How can a small helical protein hold a surface where aromatic and aliphatic side chains lie among exposed backbone groups and charged loops? It must cover the nonpolar patches without stranding polar groups away from water. Here a 73-residue minibinder faces that problem on a flavin reductase-like domain-containing protein from an unclassified Clostridium.

Target sequence: MEKEAFFKLSYGLYIITTKYEEHFAGCVVNTVVQATAEEKPKLLVTVNKENDTNVTMKKSKKVNISVLSQDADMLLIGKFGFRSSKDFNKLDGTEHIMGKNDIPVITKATSSYIEANIINEIDCGTHTIFVLEAEEAKILTNKPVLTYDYYHNVIKGKTPPKASSFSN

Starting binder: GLLEYLQNFKSDDPKVQEVMNNYKNTYMILDQAGMITADGFIDYAINWKEEVEKTEGLTEAEKKVLEVFKSLQ

The two are predicted to dock like this:
Amino acid sequence: MEKEAFFKLSYGLYIITTKYEEHFAGCVVNTVVQATAEEKPKLLVTVNKENDTNVTMKKSKKVNISVLSQDADMLLIGKFGFRSSKDFNKLDGTEHIMGKNDIPVITKATSSYIEANIINEIDCGTHTIFVLEAEEAKILTNKPVLTYDYYHNVIKGKTPPKASSFSN
Amino acid sequence: GLLEYLQNFKSDDPKVQEVMNNYKNTYMILDQAGMITADGFIDYAINWKEEVEKTEGLTEAEKKVLEVFKSLQ
């Protein structure tokens, strides 16, 4: 099995959010896929079982998805990646709105967002695949989305073309 | 490299292990998406913690993980 074959897959970067009772959870993922194109499209999202967001989604049966734009900064990504919602309120100091489904939507560095119901769950060992039905989708900005193809094919490297991620 | 180091990292403090697992999982997401190199992630992890320390403060486990990443530079 050639492991480099998997690097040919393309990914975006997303923040997903959910809420159950008064508990907010959110995390960064790269695994949002549109599965169908009907009026209420079906989506898939894969979430690590160790993540508090996974547990909270199983209880709420709802999730919102923020499609990150290329101006997403490392502080935002680190807040949702490096910390757990069981220990930290990630909404504090983070630009957001309330979705129609009463779940926060992160709007900082976000091109569009989707509100969805969870209609099925598939156990994949370390991760759960959540099958979603989209109920709302809005464009917030026309900023270009953050994708693997942009990073790899446009800037031609492992670091951003304008210096390291931490710039001097 | 860095992924192997993070996958094999062990601490007898379960809070340190949990924080390091969060960093490992974030590295995997960003690396798989092609958005960061190993050296870039080490610098990012250090700078993120230093900025958060100035504004919100770090837990003791987060401070220990910061020292681990500084040792990798």

All structures are predictions, and all changes in binding are a computational model's assessment of them rather than measurements.

At the outset, binder helices 2 and 3 surround target Phe82, while binder glutamates pair with target Arg83 and Lys86. Each variant is built on and compared with the current lead, initially this starting design.

## A33M/I36L

A33M/I36L is likely a wash for predicted binding. Binder Met33 packs against target Tyr11, Gly12, Leu13, Thr147 and Tyr148, a region alanine only grazes, and Leu36 brushes target Met74. Binder Ile29 and Leu30 lose some contacts, perhaps cancelling the gain. The starting design remains the current lead.

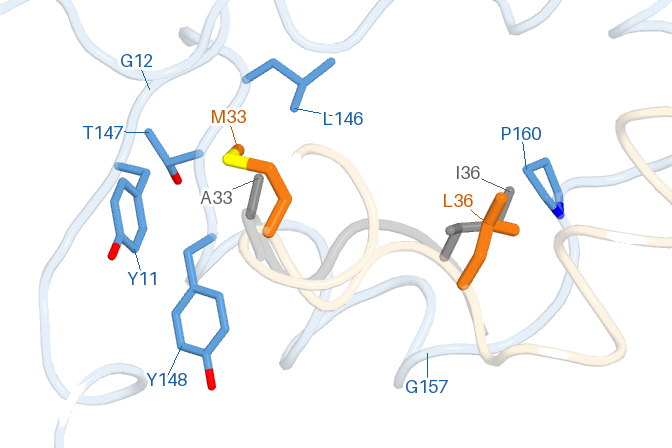
A33M/I36L near target Tyr11, Thr147 and Tyr148, with old side chains gray, new ones orange and target residues blue. Here and below, any dashes link polar atoms that lie close in one sampled model; the text counts only contacts that most of the models share.

## G40M/A45L

If the binder carries G40M/A45L, it is predicted to bind far less strongly. Binder Leu45 meets target Phe82 more fully than alanine does, and Met40 just reaches target Pro160 and Pro161. Binder Trp48 loses its hydrogen bond to the target Leu75 backbone. Added bulk may unsettle helix 3, but these modest contact changes hardly explain the large drop.

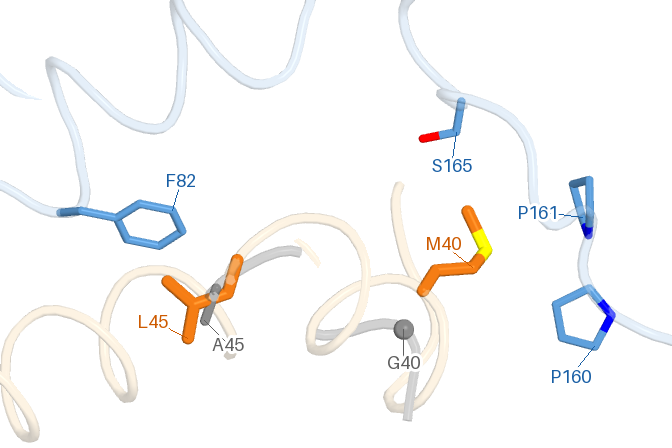
G40M/A45L with target Phe82, Pro160 and Pro161.

## G34M/W48H

By the model's reckoning, G34M/W48H is a much weaker binder than the current lead. No reliable bound arrangement emerges. Binder Trp48 normally spans target Leu75, Gly78, Lys79, Phe82 and Arg83, probably too much surface for histidine, though replacing the loop glycine could also contribute.

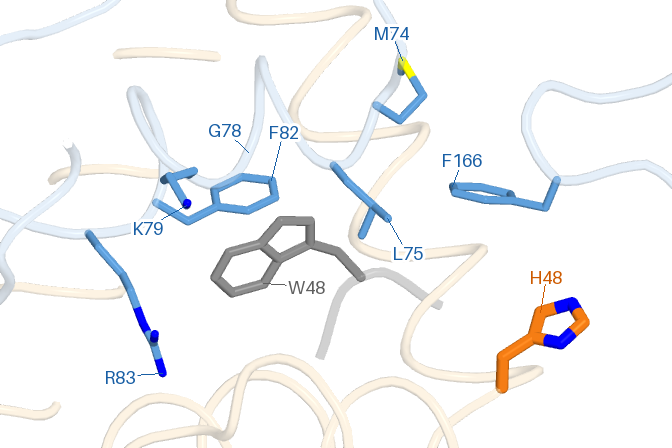
W48H laid onto the earlier pose, with target Leu75, Phe82 and Arg83.

## D43N/E62D

The D43N/E62D variant's modelled engagement with the target fades sharply, and its placement becomes uncertain. Binder Asp43 has no stable contact to lose, whereas Glu62 forms a salt bridge with target Arg83. Aspartate keeps the charge but, being one methylene shorter, may lack the reach.

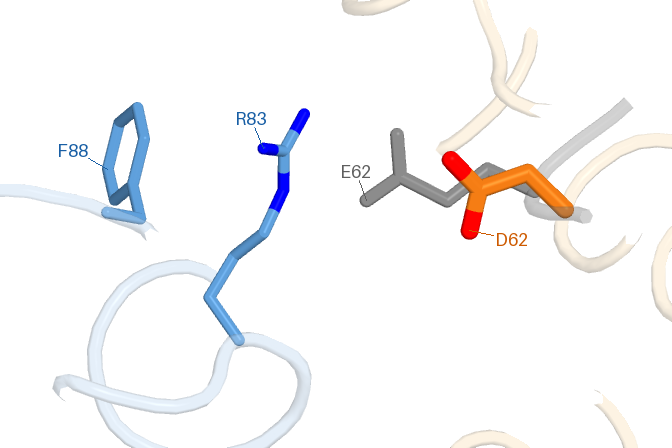
E62D with target Arg83 and Phe88.

## T26E/E62H

Predicted affinity following T26E/E62H turns out far lower, and the model cannot settle on a complex. Binder Thr26 ordinarily rests against target Gly81 and Phe82, hydrogen-bonding to the Gly81 backbone. Glutamate may bury a charge there, while histidine at binder position 62 removes an acidic partner of target Arg83.

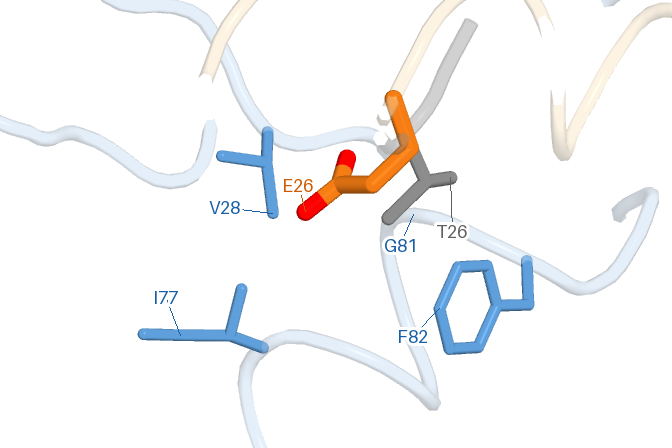
T26E with target Val28, Ile77, Gly81 and Phe82.

## E18V/T59I

E18V/T59I is a predicted setback. Binder Ile59 packs against target Phe88, which threonine only skims, and new contacts form with target Tyr151 and His152. Binder Val18, however, gives up the salt bridge to target Lys86 and finds no replacement, a loss that may outweigh those gains.

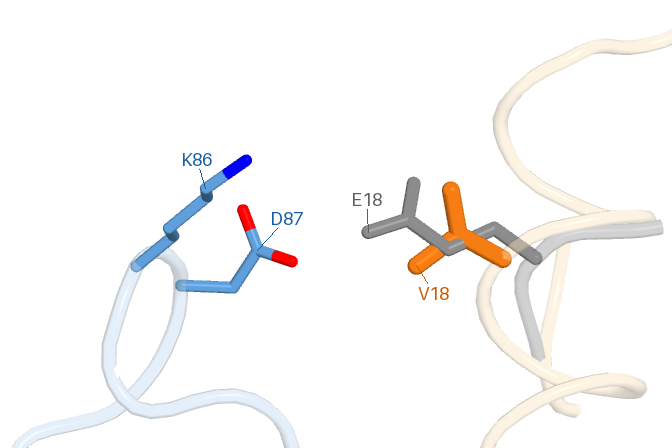
E18V with target Lys86 and Asp87.

## Y23F/Y44F

With Y23F/Y44F, the binder is expected to bind more strongly. Binder position 23 keeps its contact with target Phe82. Binder Phe44 surrenders tyrosine's hydrogen bonds to the target Met74 and Gly78 backbone, but adds Ile77 to its packing against Met74 and Phe82. Elsewhere, binder Glu56 gains a salt bridge to target Lys79, and binder Trp48 loses its hydrogen bond.

This nonpolar patch may prefer a ring without a hydroxyl to desolvate, although neither substitution is tested alone. Both pass into the current lead.

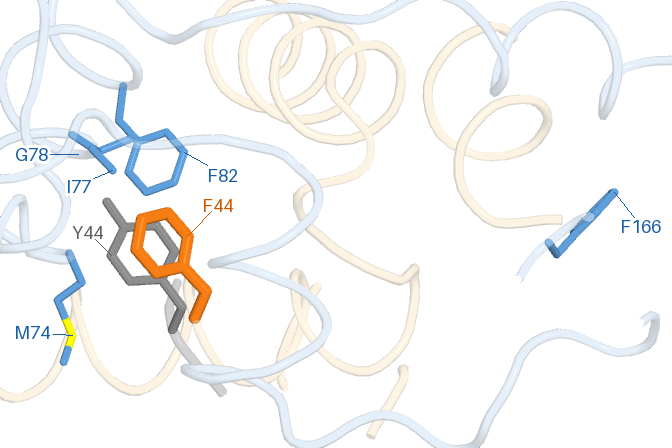
Y44F with target Met74, Ile77, Gly78 and Phe82.

## A33P/E62I

The model judges A33P/E62I a weaker binder than the current lead. Binder Ile62 touches target Arg83 but cannot pair with its charge. Binder Pro33 settles against target Tyr148 yet may distort helix 2: the binder Ile29 backbone switches its hydrogen bond from target Asn30 to Tyr148, and binder Leu30 and Met35 leave target Leu13.

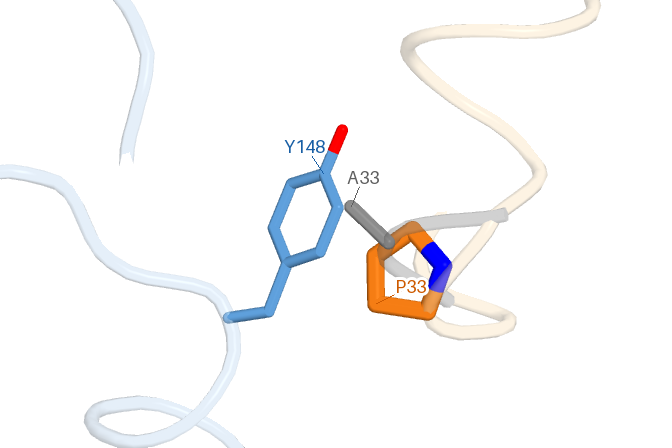
A33P with target Tyr148, the old binder laid onto the new pose.

## N22D/T26H

The N22D/T26H variant's predicted engagement falls steeply. Binder Asn22 packs against target Phe82 and hydrogen-bonds to its backbone; aspartate, lacking the amide donor, makes only glancing contact. Binder His26 reaches target Val28 but loses the bond to Gly81, and binder Leu30 leaves target Ile77. Losing both neighboring hydrogen bonds without replacement may account for the cost.

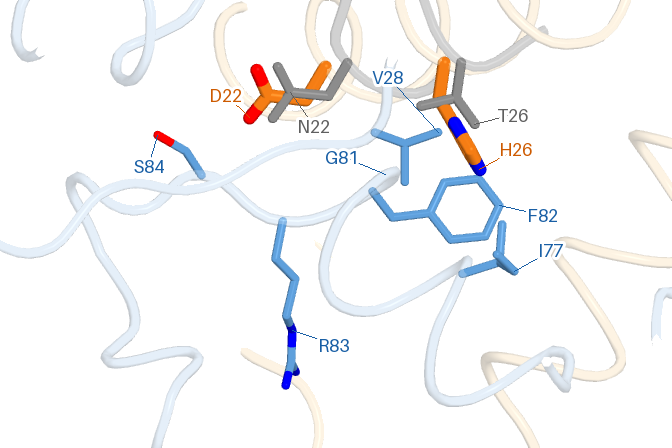
N22D/T26H with target Val28, Gly81 and Phe82.

## D31S/K49L

Computed affinity following D31S/K49L turns out higher. Neither position holds a stable target contact before or after, so the effect is presumably indirect, perhaps through charge balance or helix packing. Binder Asn25 gains a hydrogen bond to target Glu50, while target Lys79 gains packing from binder Trp48 and loses its bridge to binder Glu56. This variant becomes the current lead.

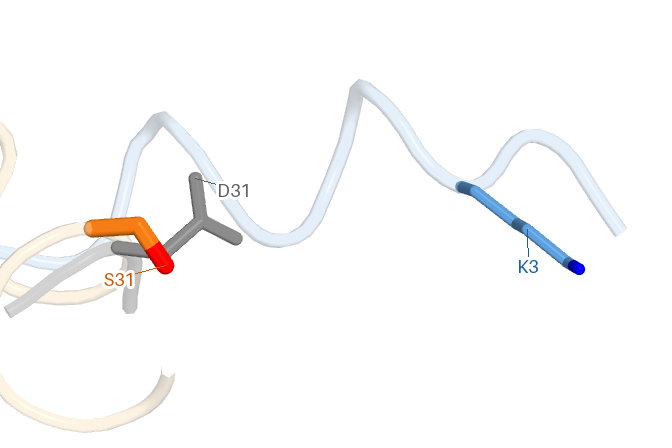
D31S with target Lys3.

## N22R/W48Y

N22R/W48Y is likely a step backward in modelled binding. Binder Arg22 preserves the hydrogen bond to target Phe82 and extends over Arg83 and Ser84. Binder Tyr48 covers most of tryptophan's footprint but misses target Arg83, and the bond from binder Asn25 to target Glu50 disappears. Either loss could matter.

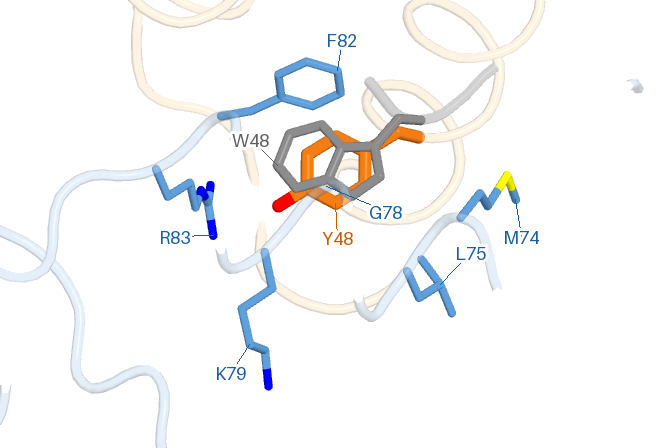
W48Y with target Leu75, Lys79, Phe82 and Arg83.

## M35V/W48I

Given M35V/W48I, the binder is predicted to bind much less strongly. Binder Val35 abandons methionine's packing against target Leu13, Leu146 and Thr147 and only grazes Tyr151. Binder Ile48 picks up target Met74 but loses Lys79 and Arg83. The binder shifts, suggesting that these shorter, branched side chains cannot fill the original spaces.

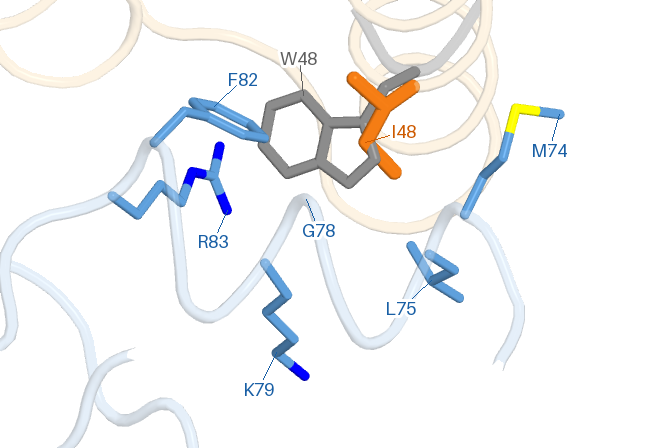
W48I with target Met74, Lys79, Phe82 and Arg83.

## F41I/F44L

By the model's estimate, F41I/F44L is a far weaker binder than the current lead. Binder position 41 loses target Phe82, while Leu44 keeps target Met74 and Phe82 but loses Ile77 and Phe166. The binder moves, and its bond to target Glu50 breaks. Hydrophobicity alone seems insufficient without the size and shape of the rings.

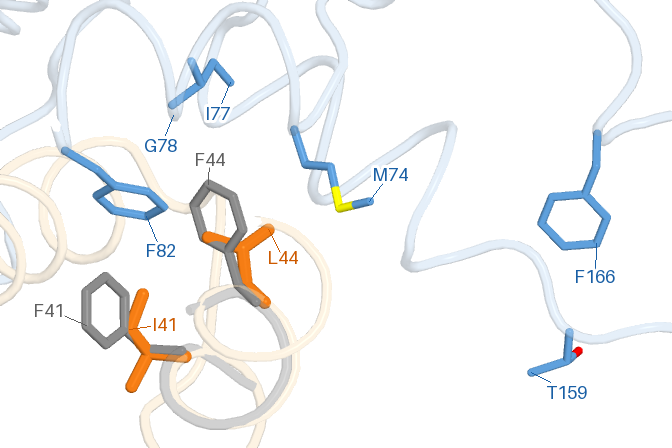
F41I/F44L with target Met74, Ile77, Phe82 and Phe166.

## T26H/M35F

The T26H/M35F variant's computed engagement remains about steady. Binder His26 hydrogen-bonds to the target backbone at Ile77 instead of Gly81, and binder Phe35 keeps target Leu13, Leu146 and Tyr151 while trading Thr147 for Tyr148. New contacts with target Glu50 and Phe7 may offset binder Asn22 leaving target Phe82. Histidine is thus tolerable in this setting, which cautions against blaming it alone for N22D/T26H. The current lead stays.

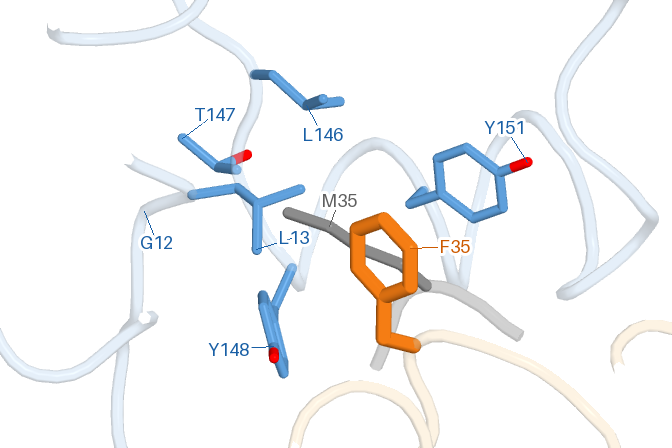
M35F with target Leu13, Leu146, Tyr148 and Tyr151.

## A33H/G34V

Predicted affinity after A33H/G34V is much lower. Binder His33 gains packing against target Leu9 and Tyr11, and binder Val34 against target Tyr148 and His152, but glycine's backbone hydrogen bond to His152 disappears. The binder loop may need a conformation that glycine adopts easily, consistent with the G34M/W48H result.

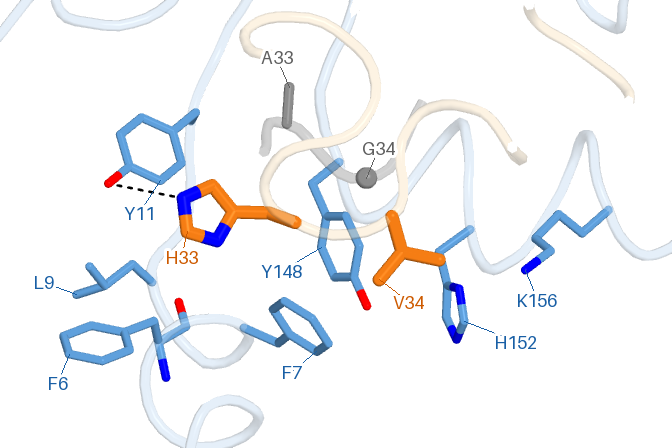
A33H/G34V with target Leu9, Tyr11, Tyr148 and His152, the old binder laid onto the new pose.

## I29N/A45W

I29N/A45W is predicted to be a large setback. Binder Asn29 bonds to the target Asn48 backbone but relinquishes isoleucine's hold on target Val28, Val29 and Asn30. Binder Trp45 meets target Phe82 as the binder shifts and its Asn22 and Phe41 stop packing on that ring. Crowding at position 45 is plausible, as with A45L, but neither variant isolates it.

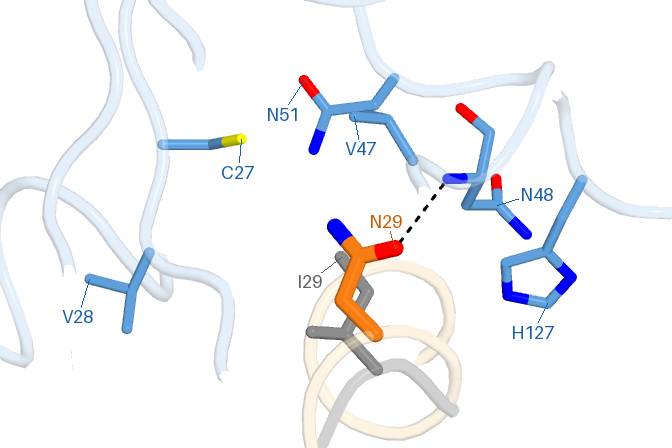
I29N with target Val28 and Asn48, the old binder laid onto the new pose.

## What the site asks of a binder

The best design carries Y23F/D31S/Y44F/K49L and is predicted to bind far better than the start, with a confidently modelled interface.

Final sequence: GLLEYLQNFKSDDPKVQEVMNNFKNTYMILSQAGMITADGFIDFAINWLEEVEKTEGLTEAEKKVLEVFKSLQ

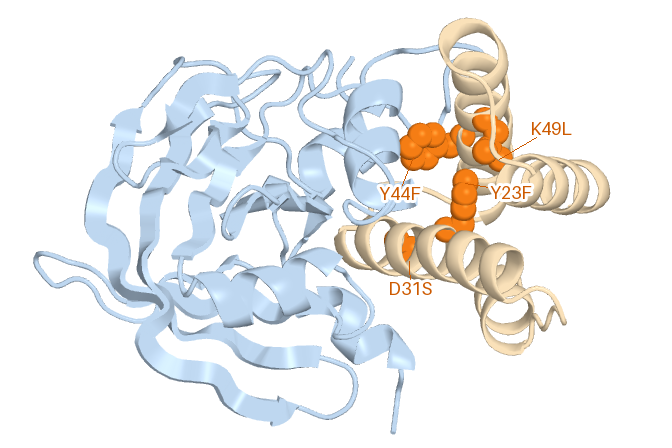
The final complex, with the target pale blue, the binder pale orange and substituted side chains as orange spheres.

The predictions favor an aromatic enclosure of target Phe82, built from binder Phe23, Phe41, Phe44 and the broad ring of Trp48. Beside it, they favor neutral hydrogen-bond donors at binder positions 22 and 26 to meet the target backbone. Nonpolar binder Ile29, Leu30 and Met35 cover the region around target Val28 and Leu13, with phenylalanine a possible alternative at 35. At the rim, binder glutamates suit the basic residues, position 18 pairing with target Lys86, and 56 and 62 with target Arg83. Binder Ser31 and Leu49 are favored together despite making no steady contact.

Because every substitution is tested with another, single-position rules remain inferences. The predictions argue against shrinking the binder's aromatic residues, shortening or neutralizing its bridging glutamates, placing acids at 22 or 26, enlarging Ala45, and replacing Gly34. Extra packing seldom appears to pay when it displaces an established interaction.